# Tuning a helical minibinder against ribosomal protein bS6

The target is bS6, a protein of the bacterial small ribosomal subunit: MVRMYETIVIVQPELGDDELKGLTAKVTDIIGSFKGVLHRLEDWGVRKLAYPVKKSVRGRYYYVRFDGDAPLIAELERRLRLDDKVLRYQSVKLEKEAAAPAPKAAPVESAPAVEAE

The starting binder is an 83-residue minibinder: GEEGEAEAAEEFAREFIREAKTALDKIRSNPGDPEEDRQDLRLMLFFFREIREQLGEYLSPDTREELKEVRKEVLALKRRLSQ

Predicted structure:
Amino acid sequence: MVRMYETIVIVQPELGDDELKGLTAKVTDIIGSFKGVLHRLEDWGVRKLAYPVKKSVRGRYYYVRFDGDAPLIAELERRLRLDDKVLRYQSVKLEKEAAAPAPKAAPVESAPAVEAE
Amino acid sequence: GEEGEAEAAEEFAREFIREAKTALDKIRSNPGDPEEDRQDLRLMLFFFREIREQLGEYLSPDTREELKEVRKEVLALKRRLSQ
Repeated sequence: MVRMYETIVIVQPELGDDELKGLTAKVTDIIGSFKGVLHRLEDWGVRKLAYPVKKSVRGRYYYVRFDGDAPLIAELERRLRLDDKVLRYQSVKLEKEAAAPAPKAAPVESAPAVEAE
Repeated sequence: GEEGEAEAAEEFAREFIREAKTALDKIRSNPGDPEEDRQDLRLMLFFFREIREQLGEYLSPDTREELKEVRKEVLALKRRLSQ
């Protein structure tokens, strides 16, 4: 069953452009190979962490919103877990099955979805 | 030992709660760009979950309850900004 997900990925803040492109390419490739649909992939920039992670007090935040099934999420998280440039990640399943048609609709949920944490 | 871990976790969680409350007050009284405010609130939710999962067993009942209460405020404000 296809569901809408949000995944936040925190990476080391000192990564160069090529490394960041490699990360975003990895995410988009995984989503595509599992027949998912990428809606948003946003670089939220370098920000302070609430607590130190792997001796880092800052991280670069990527927000990803996409449609996929459970195997997609499992593989995405597995790959993120093994990537030494990834400090943390967290995926949240959104309540409503994806019906995200246009990019403009992606920032605002078209139905009452419960933001889970 | 475990007493030292609990004391460090408690202090860390209390500091996070203070920072989260300050951020909530700022957004309520002087809203910035809605997109940036939504991002900030979403990141607070990320760390509420991390603290609960990683530190929860070390936290006092009062601190755990306050984390739940402040998290509810963050969720409510985020929903308001998403409408």

Every structure and outcome below comes from computational prediction, and none has been measured.

## The site

The binder has three helices, and the second lies across the target's strands. There the target offers hydrophobic side chains (Ile8, Ile10, Trp44, Tyr61) bordered by polar ones (Glu6, Arg47, Arg88, Gln90). Beside them runs a target loop carrying Leu49, Ala50 and Tyr51, which the first helix also reaches. The starting design is our first lead.

## Leu43 to Gln, Phe46 to Val, Arg71 to Asn

Computed binding goes down sharply. In the lead, binder Leu43 rests against target Trp44, Arg47 and Tyr61, while binder Phe46 covers target Ile8, Ile10, Arg88 and Gln90. Binder Arg71 makes no lasting contact. The mutant cannot be placed reliably, but making one central side chain polar and shrinking another plausibly weakens the hydrophobic interface.

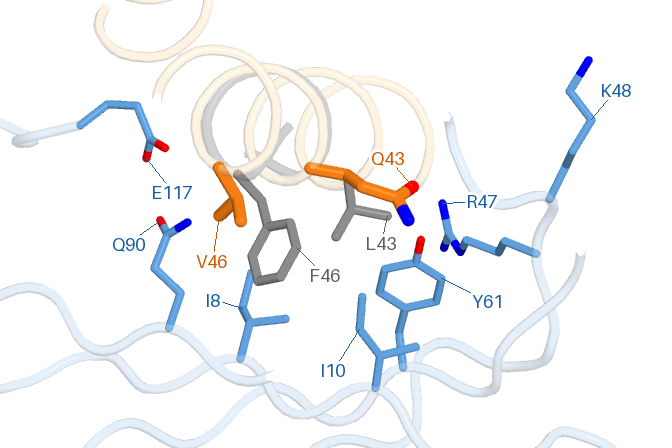
Phe46 to Val and Leu43 to Gln, overlaid on the lead's pose near target Ile8, Ile10 and Tyr61, with old side chains gray, new ones orange and target residues blue. These views use one predicted model apiece and draw its polar contacts as dashes; some don't hold up in repeat predictions, and the text doesn't count them.

## Leu43 to Trp

This replacement is predicted to be very damaging, and the binding geometry becomes uncertain. Tryptophan is hydrophobic too, but its indole may be too bulky for the space that leucine fills among target Trp44, Arg47 and Tyr61.

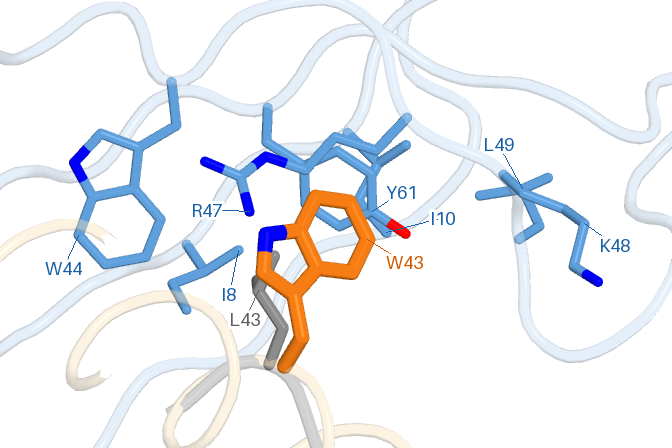
Leu43 to Trp, overlaid on the lead's pose near target Trp44, Arg47 and Tyr61.

## Gln39 to Leu

Predicted affinity falls. Binder Gln39 lies against target Trp44 and hydrogen-bonds to target Arg47. Leucine's side chain cannot form that bond, a likely cost, although the model offers no dependable arrangement to check.

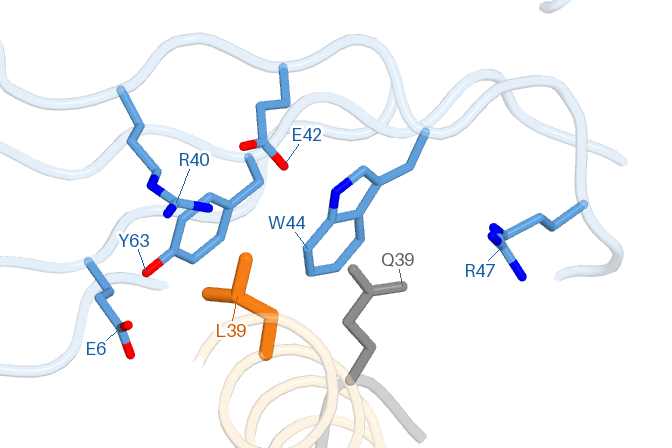
Gln39 to Leu, with target Trp44 and Arg47.

## Asp40 to Tyr

Computed binding goes down, and the mutant's position is unresolved. Binder Asp40 forms a salt bridge with target Arg47, which a neutral ring cannot reproduce. With the preceding mutant, this suggests that the arginine prefers its polar partners.

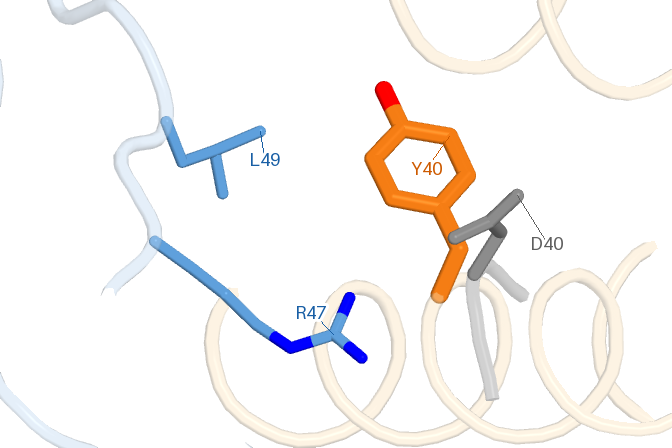
Asp40 to Tyr, with target Arg47 and Leu49.

## Glu50 to Phe, Leu75 to Tyr, Lys78 to Tyr

Predicted affinity decreases. Binder Glu50 hydrogen-bonds to target Tyr51 and pairs with target Arg88, and phenylalanine can do neither. The other two positions, on the third helix, have no regular target partner in the lead. With no trustworthy complex, we cannot apportion the loss.

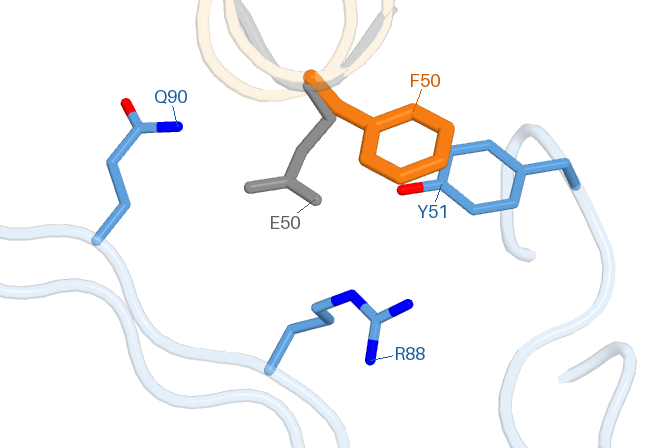
Glu50 to Phe, overlaid on the lead's pose near target Tyr51, Arg88 and Gln90.

## Phe46 to Met, Arg49 to Lys, Glu50 to Gly

Together these are predicted to be severely damaging, leaving the docking uncertain. Binder position 46 loses its ring, position 49 trades the arginine lying against target Gln90 for another cation, and position 50 loses its carboxylate. Glycine may also loosen the helix.

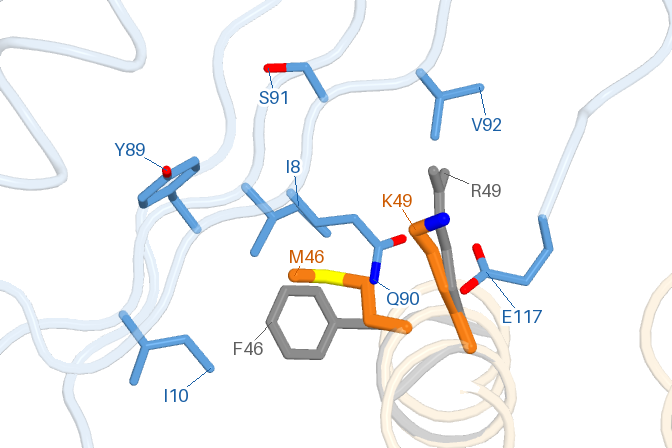
Phe46 to Met and Arg49 to Lys, overlaid on the lead's pose near target Ile8, Ile10 and Gln90.

## Glu35 to Asp, Gln39 to Leu, Phe46 to Tyr

Predicted affinity falls steeply, and no convincing complex emerges. Leucine at binder position 39 is already unfavorable alone. The further loss could come from placing a hydroxyl near target Ile8 and Ile10, or from shortening binder Glu35, which pairs with target Arg40.

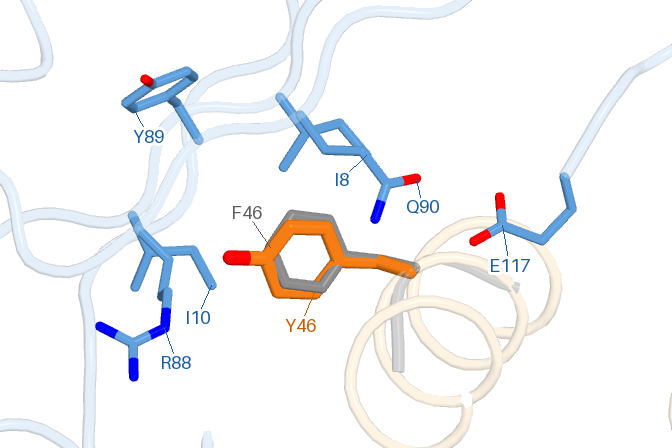
Phe46 to Tyr, overlaid on the lead's pose near target Ile8, Ile10 and Arg88.

## Gln39 to Trp, Arg49 to Leu, Arg71 to Ile

Computed binding goes down. Three polar binder side chains become hydrophobic, including the amide that bonds to target Arg47 and the arginine beside target Gln90. The mutant's placement is too doubtful to show which matters.

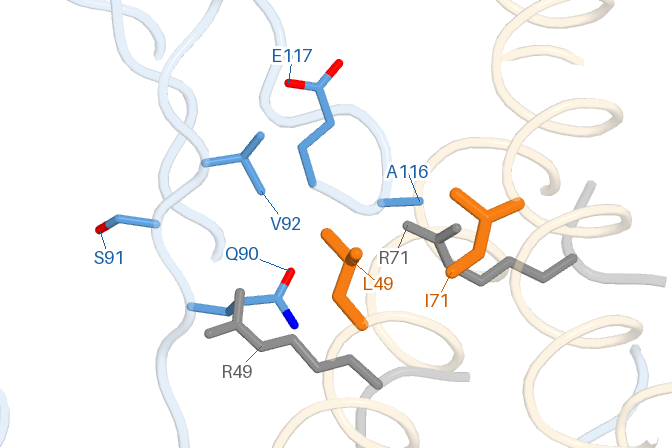
Arg49 to Leu and Arg71 to Ile, with target Gln90, Ser91 and Val92.

## Phe16 to Tyr, Gln39 to His, Phe47 to Ile

The combination is predicted to be damaging. In the lead, binder Phe16 touches target Ala50, and binder Phe47 spans target Leu49, Ala50, Tyr51 and Tyr61. Isoleucine may cover that surface less well, and histidine may not reproduce the glutamine's hydrogen bond, but no reliable structure confirms either idea.

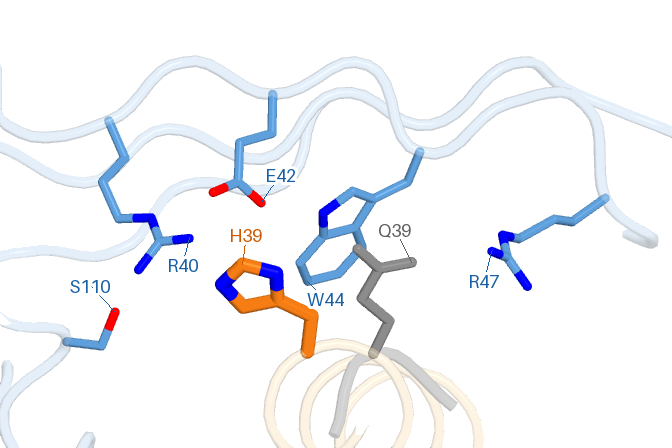
Gln39 to His, with target Trp44 and Arg47.

## Leu43 to Ile

Predicted affinity rises sharply, and this mutant becomes the current lead. Binder Ile43 meets the same target residues as leucine, Trp44, Arg47 and Tyr61, so the contacts alone do not explain the gain. Given the result with tryptophan, the site appears sensitive to shape, and a compact β-branched side chain may fit it more closely.

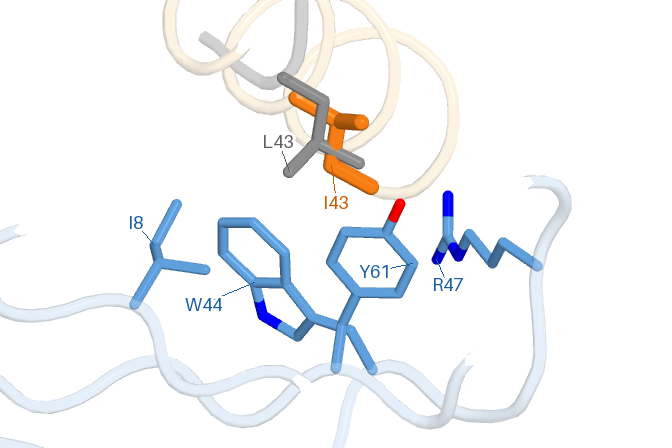
Leu43 to Ile, with target Trp44, Arg47 and Tyr61.

## Phe47 to Ser

Predicted affinity decreases. Where the binder's ring covered the target loop and Tyr61, serine only grazes target Ala50. Binder Phe16 also loses target Ala50, and binder Glu50 loses its bond to target Tyr51. New contacts, from binder Phe12 to target Pro52 and binder Leu55 to target Tyr51, apparently do not compensate.

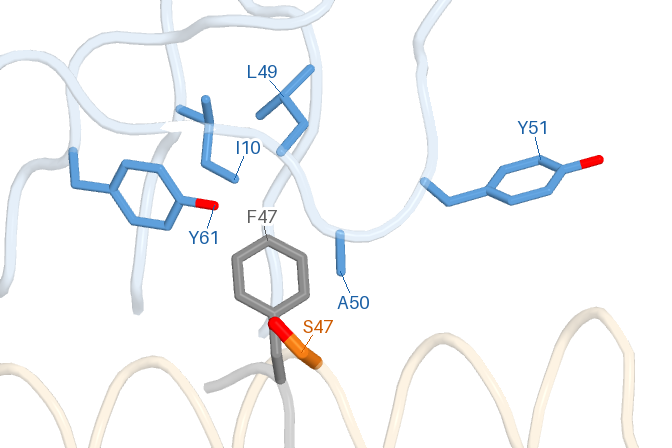
Phe47 to Ser, with target Leu49, Ala50, Tyr51 and Tyr61.

## Arg42 to Tyr, Glu50 to Leu, Arg79 to Lys

Computed binding goes down a long way, and the binder docks differently. Binder Arg42 had a salt bridge to target Glu6 and lay against target Ile8 and Trp44. Tyrosine instead hydrogen-bonds to Glu6 and touches target Trp44 and Tyr63. Binder Leu50 meets target Gln90, giving up the bond to target Tyr51, while binder position 79 stays out of the interface. The lost polar pairings may have helped set the orientation.

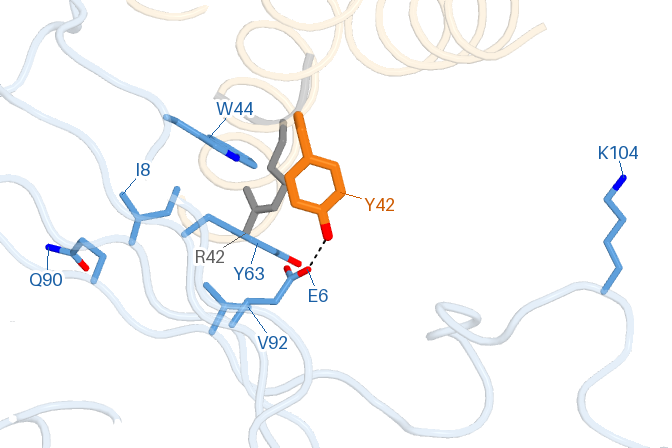
Arg42 to Tyr, with target Glu6, Trp44 and Tyr63.

## Phe12 to Val, Glu35 to Arg, Glu50 to Asp

Predicted affinity increases greatly, and all three replacements pass into the current lead. Binder Asp50 keeps the hydrogen bond to target Tyr51 and adds a salt bridge to target Arg88, which Glu50 lacked in the Ile43 lead. Binder Arg35 has no stable partner but removes an acid from beside target Glu42, probably relieving repulsion. Binder Val12 still touches target Tyr51, now joined by binder Ile51, and binder Phe47 reaches target Ile10. No single replacement can claim the gain.

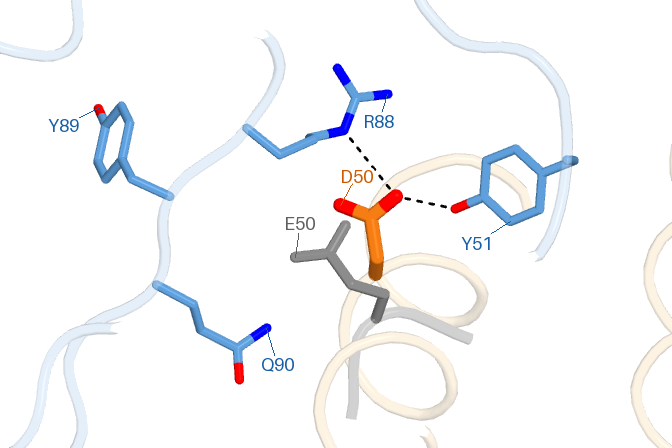
Glu50 to Asp, with target Tyr51 and Arg88.

## Ala8 to Phe, Glu11 to Ala, Gln54 to His

This set is predicted to be advantageous and is carried into the current lead. Binder Phe8 reaches target Tyr51, which alanine did not, and binder Asp50 and Leu55 also close against that ring. Binder His54 rests on target Arg88, which glutamine only brushed. Binder position 11 remains without a partner. Fuller enclosure of the tyrosine is a plausible shared explanation.

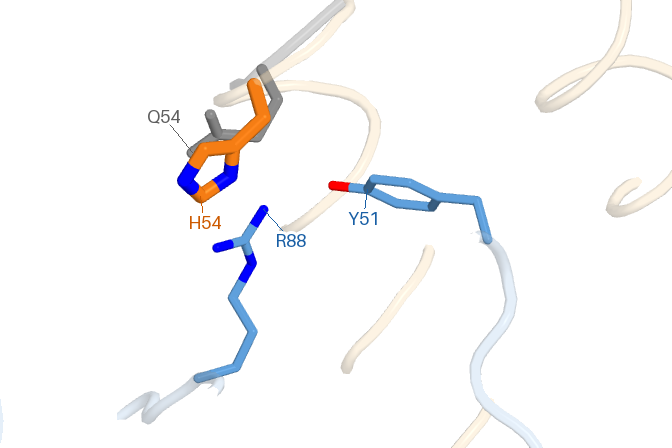
Gln54 to His, with target Tyr51 and Arg88.

## Val12 to Ile, Leu45 to Glu, Phe46 to Leu

Predicted affinity falls heavily. Binder Leu46 retains target Ile8 and Gln90 but loses Ile10, Arg88, Tyr89 and the backbone hydrogen bond to Gln90. Binder Ile12 still meets target Tyr51, while binder Glu45 gives up a faint contact with target Gln90. Binder Phe8 and Phe16 also release the loop, though binder Arg49 gains target Val92. Losing the ring is the likeliest cause, but it is not tested alone.

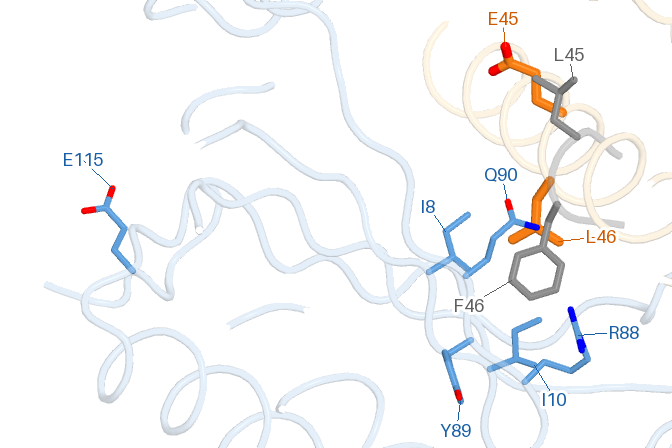
Phe46 to Leu and Leu45 to Glu, with target Ile8, Ile10, Arg88 and Gln90.

## Glu19 to Asp

The replacement is predicted to be tolerated, with essentially no change, and the lead keeps its glutamate. Binder Glu19 only skims target Lys48, and the shorter aspartate loses that contact, which appears to contribute little.

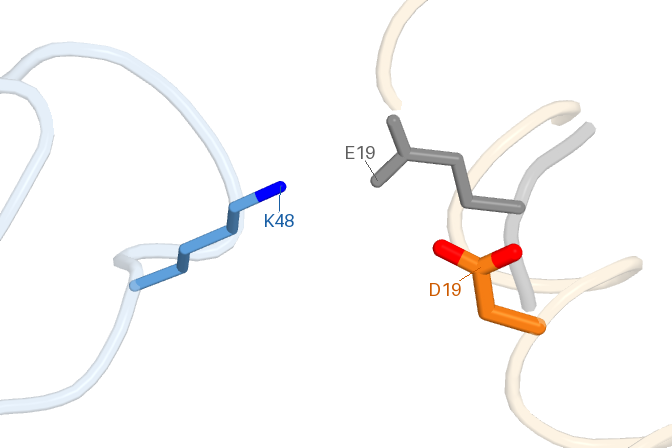
Glu19 to Asp, with target Lys48.

## The final design

The best design carries Phe8, Ala11, Val12, Arg35, Ile43, Asp50 and His54. Its interface is modelled with confidence, and its predicted binding is far stronger than at the start.

Its sequence is: GEEGEAEFAEAVAREFIREAKTALDKIRSNPGDPREDRQDLRIMLFFFRDIREHLGEYLSPDTREELKEVRKEVLALKRRLSQ

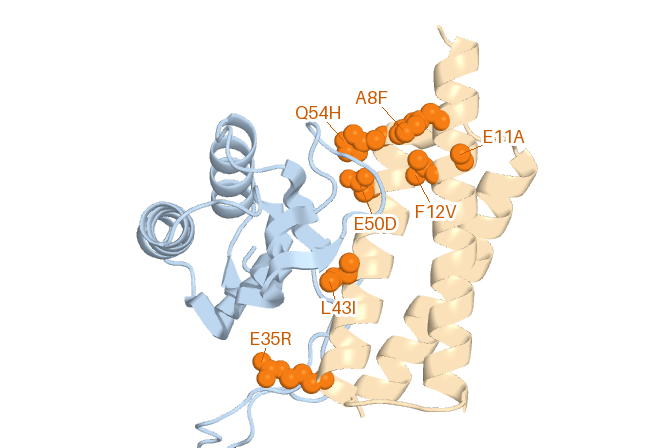
The final complex, with the target pale blue, the binder pale orange and side chains that differ from the start as orange spheres.

## What bS6 wants from a binder

The predictions favor a hydrophobic center on the binder's second helix: isoleucine at position 43 against target Trp44 and Tyr61, phenylalanine at 46 over target Ile8 and Ile10, and phenylalanine at 47 along the target loop. Bulk at 43 and a small polar residue at 47 are disfavored. Every mutant lacking Phe46 also fares much worse, though always with other replacements present.

Around that center, they favor matched polar partners: binder Gln39 and Asp40 for target Arg47, binder Arg42 for target Glu6, and binder Asp50 for target Tyr51 and Arg88. Avoid trading these for hydrophobic side chains, a lesson isolated at positions 39 and 40. On the evidence of combined replacements, the predictions also favor surrounding target Tyr51 with nonpolar groups such as binder Phe8 and Val12, setting binder His54 against target Arg88, and keeping acids away from target Glu42.